# Editing a nanobody against competence protein J

The target is competence protein J (ComJ) from Pseudomonadota, possibly a single domain of it: MATTVGLEVSYGQLAVFASSLKQPFNDWTDQHVSQGFAWRPGSVSFRTMVEAGRHSIEIDVANHVGAIHADVVRVIEVPFESPADGAVEVGSIAETVPLSLPPGSFLLRCEFLQPAGGAGERVRLTFAKKDAPRFAVVRADPELSASGELLTTAQPAPG

The starting nanobody, numbered sequentially along its chain: DVQLVESGGGLVNPGGSLRLSCAASGRTISNYAMGWFRQAPGKEREFVVAILADGTTYDAVSLEGRFTISRDNAKNTVYLQINSLRPEDTAVYYCASSERDLGGRASASLMYDYWGQGTLVTVSS

Predicted starting complex, target first:
């Protein structure tokens, strides 16, 4: 079932994390900025196309990810383990919304769509059940430089 | 034109303390993120500490809280206090400023738009 939420993004990042984490956000290094995400078990932060502003986030839980439309400008895929209580949050440093996921292993696909006219930024998050999900920058835009190995660890950001 | 000028580097003994200064011109530092980075010979540039416009500070966990950033808005100057100096702290220290709100990205040097020329700190062995 797809759900759409509106979120005010600040500091150029959109996060998905287990609700139980005390420090849910990630500390970004240069490699994280270049590859467009910072990930650790239970928490991922995706670099957004703009530093701040209203984002429309479409969230879907599916059996598999679909084809990537030509209008999608950035696609990043990461593993995401949903906790036993299924309690997850999606948001920015400014605000988060709760999300209930089935427990287990997912591939999380984050798609940044080309904005339509004066409409705000559009993002699609797809959680697809998968036993061995992988990290990938599936589609890069000019602001990313994802050559070489991806950095698949991060430290928690303070406060 | 934005300029950042570091000063205060020099030779210090292990266990000592040192305060570096970064005098800024061409912008009001209280409106921007300001950061300190360092580069030891043969190593990549490393994040040390940052202060955001709202006063929030970020520091590199690996440096164990030995490095503190502060600012004096009247002098348009940012400071780096270095305590408990070790030989591995020997490096050129750089001040940087960003046009952007950084948040948890304050440790990424790619997020900074203006850089000083650096000041050398040498910790004797």
């Amino acid at each position: 079932m797809a759900t759409t939420v509106g979120l005010e993004v600040s500091y150029g990042q959109l996060a998905v994390f287990a609700s139980s984490l005390k420090q849910p956000f990630n500390d970004w290094t240069d490699q994280h900025v270049s590859q467009g995400f910072a990930w650790r078990p239970g928490s991922v932060s995706f670099r957004t196309m703009v530093e701040a502003g209203r984002h429309s986030i479409e969230i879907d839980v599916a059996n598999h990810v679909g084809a990537i439309h030509a209008d999608v400008v950035r696609v990043i895929e990461v593993p995401f383990e949903s906790p036993a209580d299924g309690a997850v949050e999606v948001g920015s440093i400014a605000e988060t919304v709760p999300l209930s996921l089935p427990p287990g292993s997912f591939l999380l696909r984050c798609e940044f769509l080309q904005p339509a006219g004066g409409a705000g930024e559009r993002v699609r998050l797809t959680f697809a059940k998968k036993d061995a999900p992988r990290f990938a920058v599936v589609r890069a835009d000019p602001e990313l430089s994802a050559s070489g190995e991806l950095l698949t660890t991060a430290q928690p950001a303070p406060g | 034109d934005v300029q950042l000028v570091e000063s205060g580097g020099g030779l210090v003994n292990p266990g000592g303390s040192l305060r570096l200064s970064c005098a800024a011109s061409g912008r009001t530092i209280s409106n921007y993120a300001m950061g300190w980075f360092r580069q030891a010979p043969g190593k990549e540039r490393e994040f040390v500490v940052a202060i955001l416009a709202d006063g929030t500070t970020y520091d590199a966990v690996s440096l164990e809280g030995r490095f503190t950033i502060s600012r004096d808005n009247a002098k348009n100057t940012v400071y780096l206090q270095i305590n408990s100096l070790r030989p591995e702290d020997t490096a050129v220290y750089y001040c940087a400023s960003s046009e952007r709100d950084l948040g948890g990205r304050a440790s990424a040097s790619l997020m900074y738009d203006y850089w000083g020329q650096g000041t050398l700190v040498t910790v004797s062995s």

All structures and outcomes here are computer predictions, and none has been checked by experiment.

## Design 1: D101Q

Asp101, in the nanobody's CDR3 loop, rests against the target's Tyr11. Replacing it with glutamine is predicted to boost binding, and this design becomes the running best.

Gln101 still lies against Tyr11. Elsewhere, the binder's Arg100 gains a salt bridge to target Glu51, and its Leu110 now touches target Val33. Removing a negative charge beside Arg100 may leave that arginine freer to pair with the target.

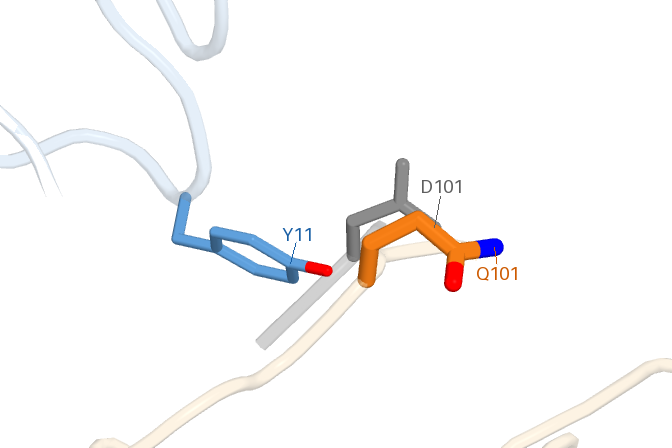
D101Q beside Tyr11, with the old side chain in gray, the new one in orange and target residues in blue. The close-ups each come from a single predicted structure, whose polar contacts are dashed; the text counts only contacts that most of the models share.

## Design 2: S109K

Ser109 in CDR3 hydrogen bonds to the target's Asp30 through both its backbone and its side chain. Lysine here is predicted to be strongly deleterious.

No reliable bound arrangement emerges. Although lysine complements the charge of aspartate, its long side chain probably cannot reproduce the close hydrogen bond of a small hydroxyl group.

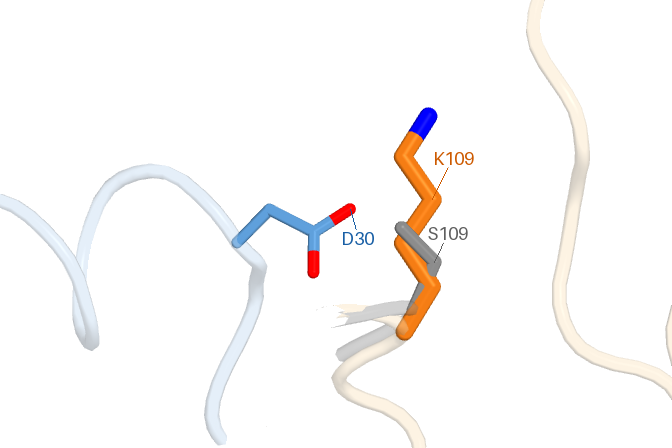
S109K and the target's Asp30.

## Design 3: R105Y

This edit puts tyrosine in place of CDR3's Arg105, which hydrogen bonds to the backbone of target Tyr11, lies against Tyr11 and Trp28, and forms a salt bridge with Glu51. It is predicted to diminish binding sharply.

Tyr105 hydrogen bonds to the backbone of target Gly12 and contacts Gly12, Trp28 and Val33. The ring finds a surface to lie on, but that apparently cannot make up for losing the links to Glu51 and Tyr11.

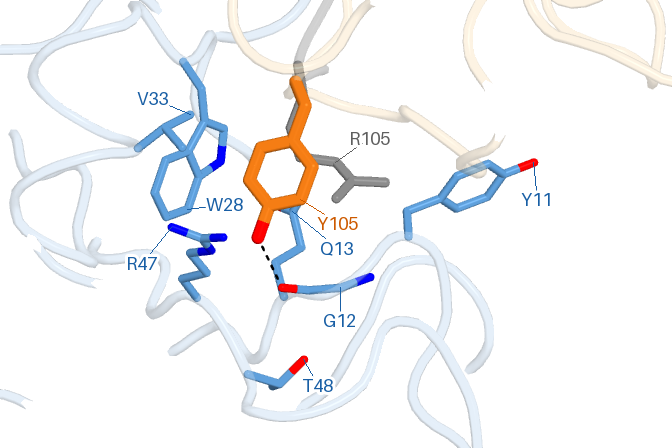
R105Y among target residues including Tyr11, Gly12, Trp28 and Val33.

## Design 4: R105K

The binder's Arg105, which ties together the target's Tyr11, Trp28 and Glu51, now becomes lysine. The predicted effect is severely deleterious.

The complex cannot be modelled with confidence, so positive charge alone seems insufficient. Arginine reaches farther than lysine, and its flat guanidinium group can donate hydrogen bonds in several directions, which may let it serve a backbone and a carboxylate at once.

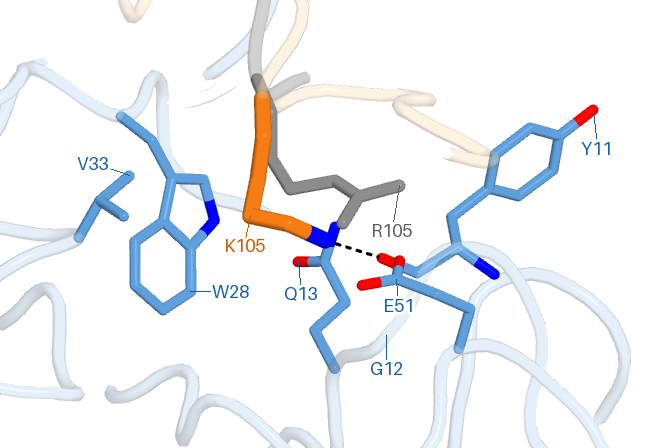
R105K with the target's Tyr11, Trp28, Glu51 and their neighbors.

## Design 5: S109E

Glutamate replaces the binder's Ser109, the hydrogen-bonding partner of target Asp30. This is predicted to diminish binding greatly.

The nanobody has no dependable placement on the target. Glutamate could be repelled by Asp30, but since lysine also fares poorly, the simpler inference is that this position needs serine's small size or its hydroxyl.

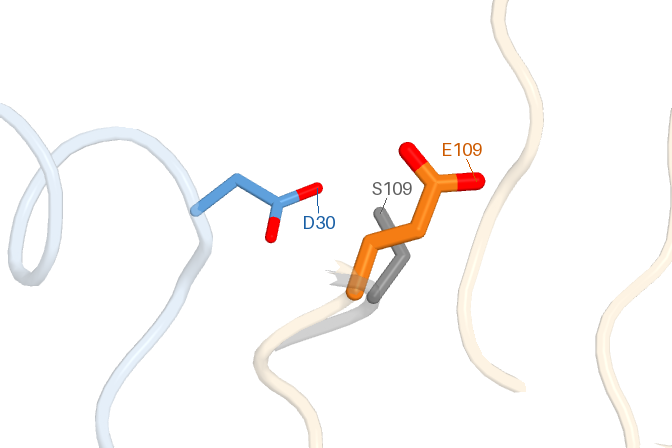
S109E laid onto the earlier design's pose, next to the target's Asp30.

## Design 6: G104L

Gly104 in CDR3 forms a backbone-to-backbone hydrogen bond with the target's Trp28. Giving it a leucine side chain is predicted to be highly deleterious.

The modelled pose is too uncertain to show what leucine touches. A branched, nonpolar group may fit badly here, perhaps covering polar atoms of the target without offering them a hydrogen bond.

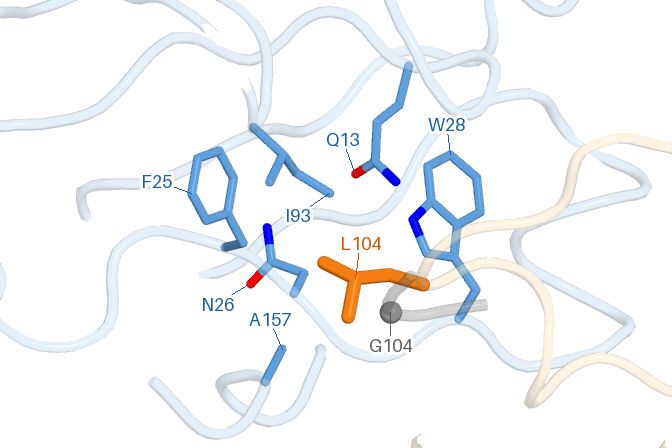
G104L near the target's Gln13, Asn26, Trp28 and Ala157.

## Design 7: S107A

The side chain of Ser107 in CDR3 hydrogen bonds to the target's Asp27. Trimming it to alanine is predicted to diminish binding by a wide margin.

There is no trustworthy pose to inspect. Still, alanine differs from serine only in lacking the hydroxyl, which suggests that this group and its bond to Asp27 help hold the loop in place.

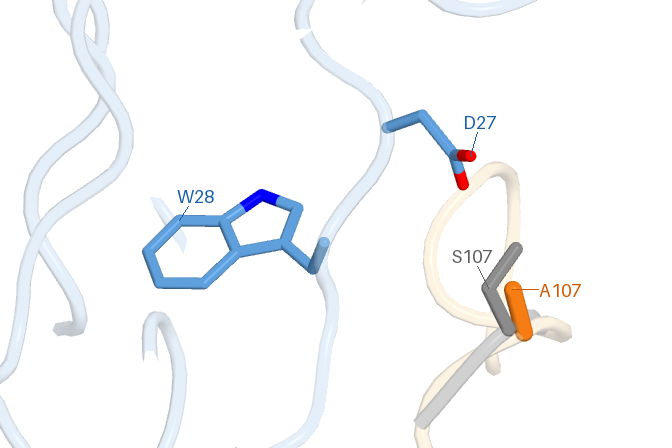
S107A laid onto the earlier design's pose, beside the target's Asp27 and Trp28.

## Design 8: L110P

Leu110 in CDR3 touches Asp30 and Val33, both in a target helix, and its backbone hydrogen bonds to Asp30. With proline in its place, the prediction is strongly deleterious.

Pro110 still touches Asp30 but loses the hydrogen bond and the Val33 contact. Proline has no backbone NH to donate, and its rigid ring probably distorts the loop as well. The binder's Ala108 loses its backbone bond to target Trp28 and its contact with Asp30, while Arg105 slips off Tyr11 toward Gly12. Both Arg100 and Arg105 end up near the target's like-charged Arg47.

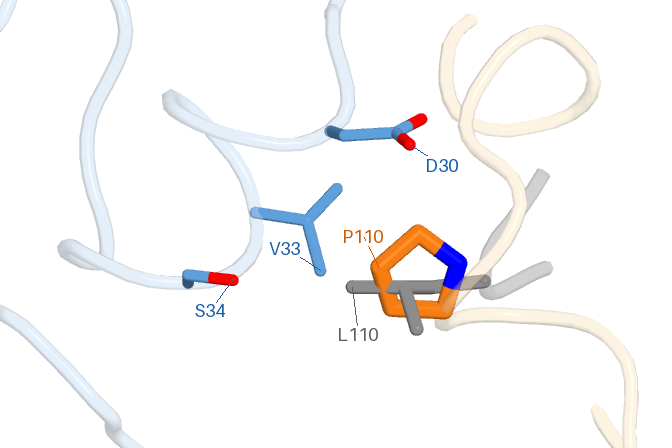
L110P against the target's Asp30, Val33 and Ser34.

## Design 9: G104N

Asparagine replaces the binder's Gly104, whose backbone pairs with that of target Trp28. The edit is predicted to boost binding substantially, so this design, carrying D101Q/G104N, becomes the running best.

Asn104 keeps the Trp28 bond, adds hydrogen bonds to the target's Gln13 and the backbone of Asn26, and rests against Ala157. Asparagine is close to leucine in size, so the contrast with design 6 likely reflects chemistry: an amide can both donate and accept hydrogen bonds, which suits these polar neighbors.

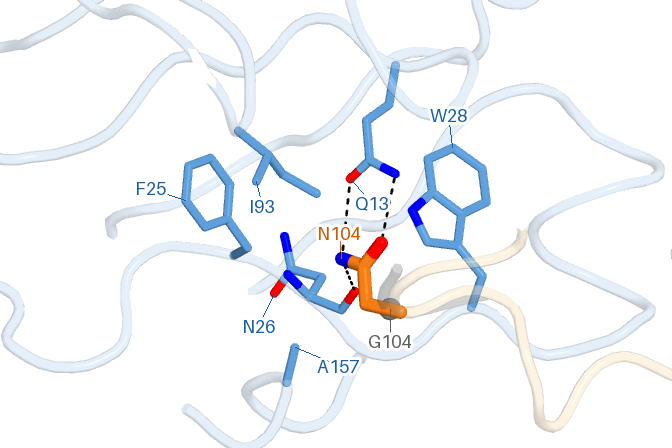
G104N among target residues including Gln13, Asn26, Trp28 and Ala157.

## Design 10: R105M

Methionine takes the place of the binder's Arg105, which contacts target Trp28, the ring and backbone of Tyr11, and the charge of Glu51. A large deleterious effect is predicted.

Met105 lies against the target's Trp28 and Arg47 but has none of arginine's polar links. The binder's Asn104 also loses its backbone bond to Trp28, Ala108 leaves target Asp30, and Arg100 sits close to Arg47. A long, flexible side chain without the guanidinium seems unable to anchor the loop.

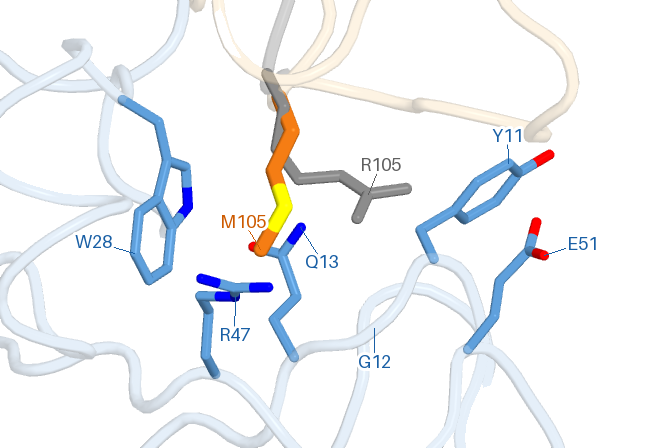
R105M with the target's Tyr11, Trp28, Arg47 and Glu51 among the residues drawn.

## Design 11: L110K

The binder's Leu110, which lies on target Asp30 and Val33 and bonds to Asp30 through its backbone, becomes lysine. This is predicted to diminish binding.

Lys110 keeps all of those contacts, so they do not explain the decline. Possibly leucine is a better nonpolar partner for Val33. The milder loss than with proline is consistent with the backbone hydrogen bond surviving.

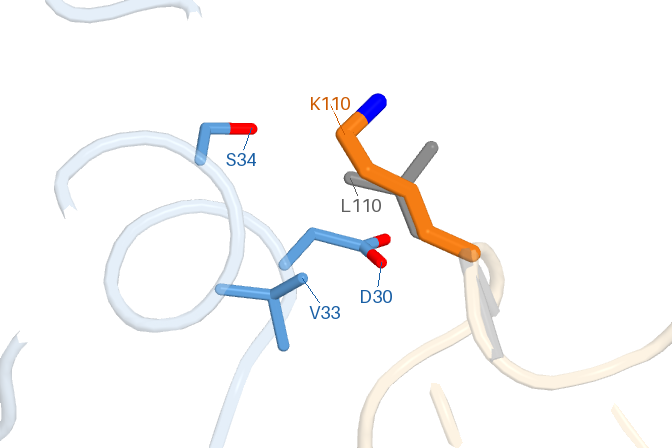
L110K beside the target's Asp30, Val33 and Ser34.

## Design 12: G103Y

Gly103 in CDR3 only grazes the target's Tyr11. Tyrosine at this position is predicted to be neutral, and the edit is not carried forward.

Tyr103 settles against target Tyr11 and Ile93, so there is room for a ring. The added contact may be offset by the loss of glycine's backbone freedom.

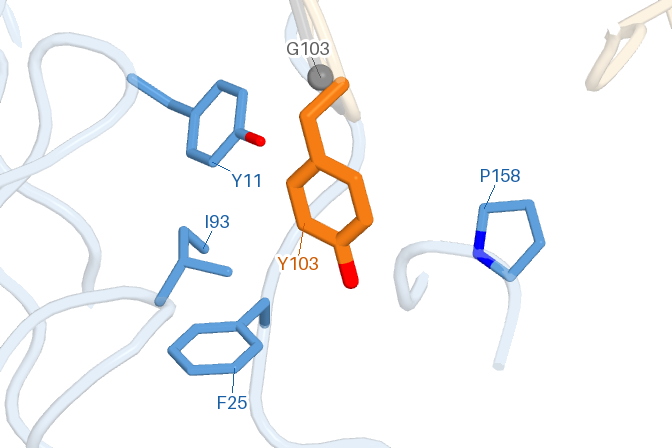
G103Y with the target's Tyr11, Phe25, Ile93 and Pro158.

## Design 13: Y58V

Tyr58, in the binder's CDR2, leans on Pro158 near the end of the target chain. Shortening it to valine is predicted to leave binding essentially unchanged, and the running best keeps its tyrosine.

Val58 makes no consistent contact with the target. Aromatic rings often stack well on proline, but this pairing appears to contribute little.

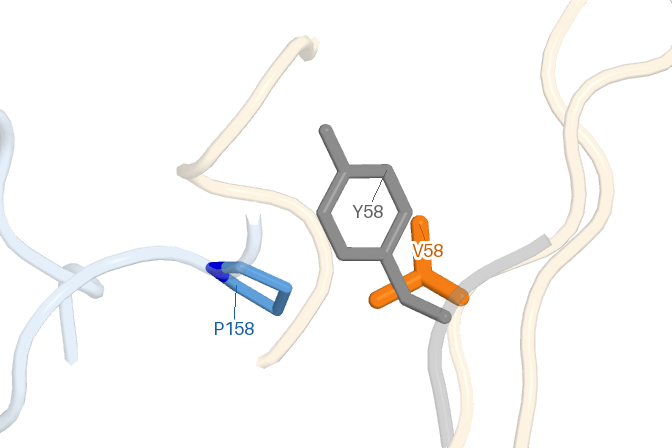
Y58V and the target's Pro158.

## Design 14: L102F

Leu102 in CDR3 makes only marginal contact with the target's Tyr11. Exchanging it for phenylalanine is predicted to diminish binding drastically.

No convincing pose is found, and so slight an original contact does not account for the loss. Leucine may support the shape of the loop in a way that a larger, flat ring cannot.

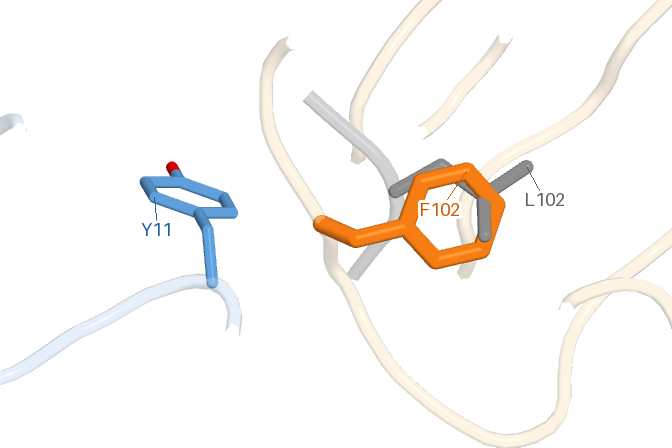
L102F near the target's Tyr11.

## Design 15: R105F

Phenylalanine is substituted for the binder's Arg105, the partner of target Tyr11, Trp28 and Glu51. The edit is predicted to be strongly deleterious.

Like tyrosine, Phe105 contacts the target's Gly12, Trp28 and Val33, but it forms no hydrogen bond or salt bridge. The binder's Ala108 comes away from target Asp30, and Arg100 lies near target Arg47. Together, the variants at position 105 suggest that it needs arginine's combination of reach, charge and hydrogen bonding.

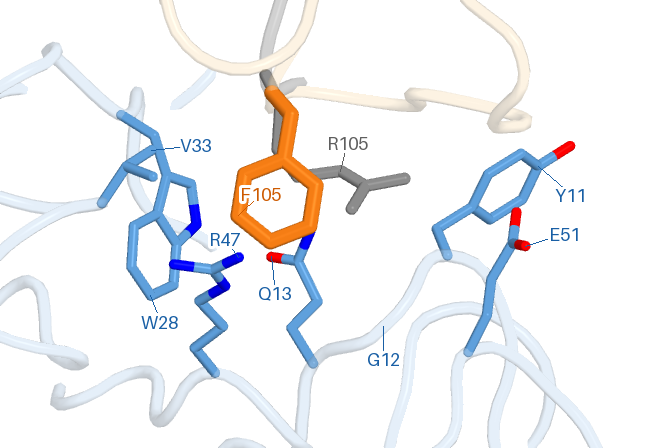
R105F among target residues including Gly12, Trp28, Val33 and Glu51.

## Design 16: N104D

The binder's Asn104 hydrogen bonds to target Gln13 and the backbones of Asn26 and Trp28, and touches Ala157. Changing it to aspartate is predicted to diminish binding steeply.

Asp104 keeps the contacts with Gln13, Trp28 and Ala157 but loses the bond to Asn26. The binder's Arg100 also lies less closely against target Glu51. Aspartate has nearly asparagine's shape, but its charged side chain cannot donate a hydrogen bond, so the amide NH2 is probably what the Asn26 backbone needs.

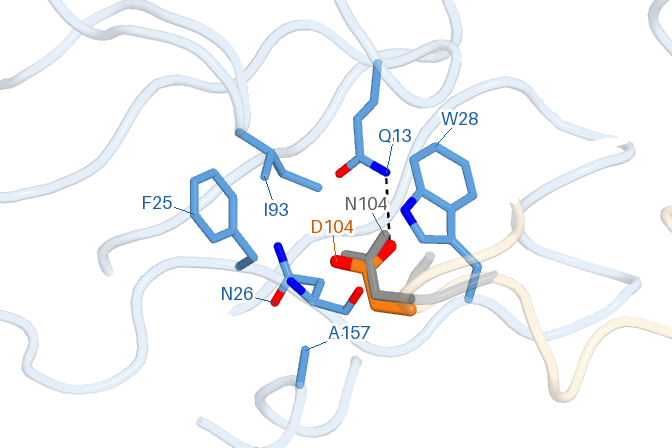
N104D with the target's Gln13, Asn26, Trp28 and Ala157 among the residues drawn.

## What this target wants from a binder

The best overall is design 9, D101Q/G104N, which has a confidently modelled interface and is predicted to bind far better than the starting nanobody.

Its sequence is: DVQLVESGGGLVNPGGSLRLSCAASGRTISNYAMGWFRQAPGKEREFVVAILADGTTYDAVSLEGRFTISRDNAKNTVYLQINSLRPEDTAVYYCASSERQLGNRASASLMYDYWGQGTLVTVSS

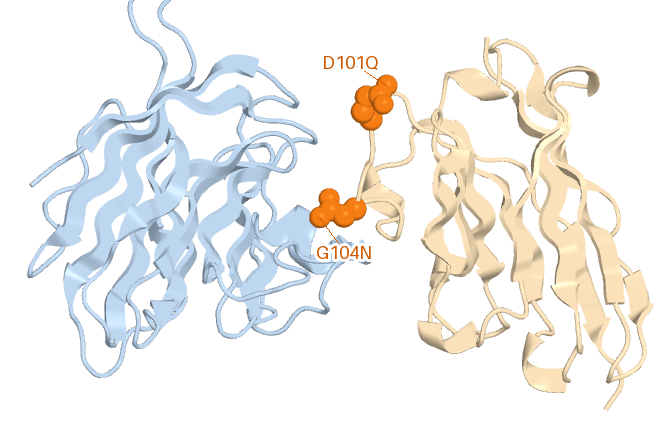
The whole final complex, with the target in pale blue, the binder in pale orange and the side chains that differ from the start as orange spheres.

The predictions favor an interface carried by precise polar contacts from CDR3. Binder position 105 prefers arginine, spanning the target's Tyr11, Trp28 and Glu51. Position 104 prefers asparagine, whose amide reaches Gln13 and Asn26 while its backbone pairs with Trp28. Serines at 107 and 109 suit target Asp27 and Asp30, respectively. Position 110 does best with leucine, offering a backbone NH to Asp30 and a nonpolar side chain to Val33. At 101, glutamine is favored over aspartate, and comes with a salt bridge from the binder's Arg100 to target Glu51.

The predictions argue against lysine, methionine or aromatic rings at 105, leucine or aspartate at 104, alanine at 107, long charged side chains at 109, proline or lysine at 110, and phenylalanine at 102. Adding a ring at 103 or removing one at 58 makes little predicted difference, so the priority is to preserve the loop's hydrogen bonds and salt bridges.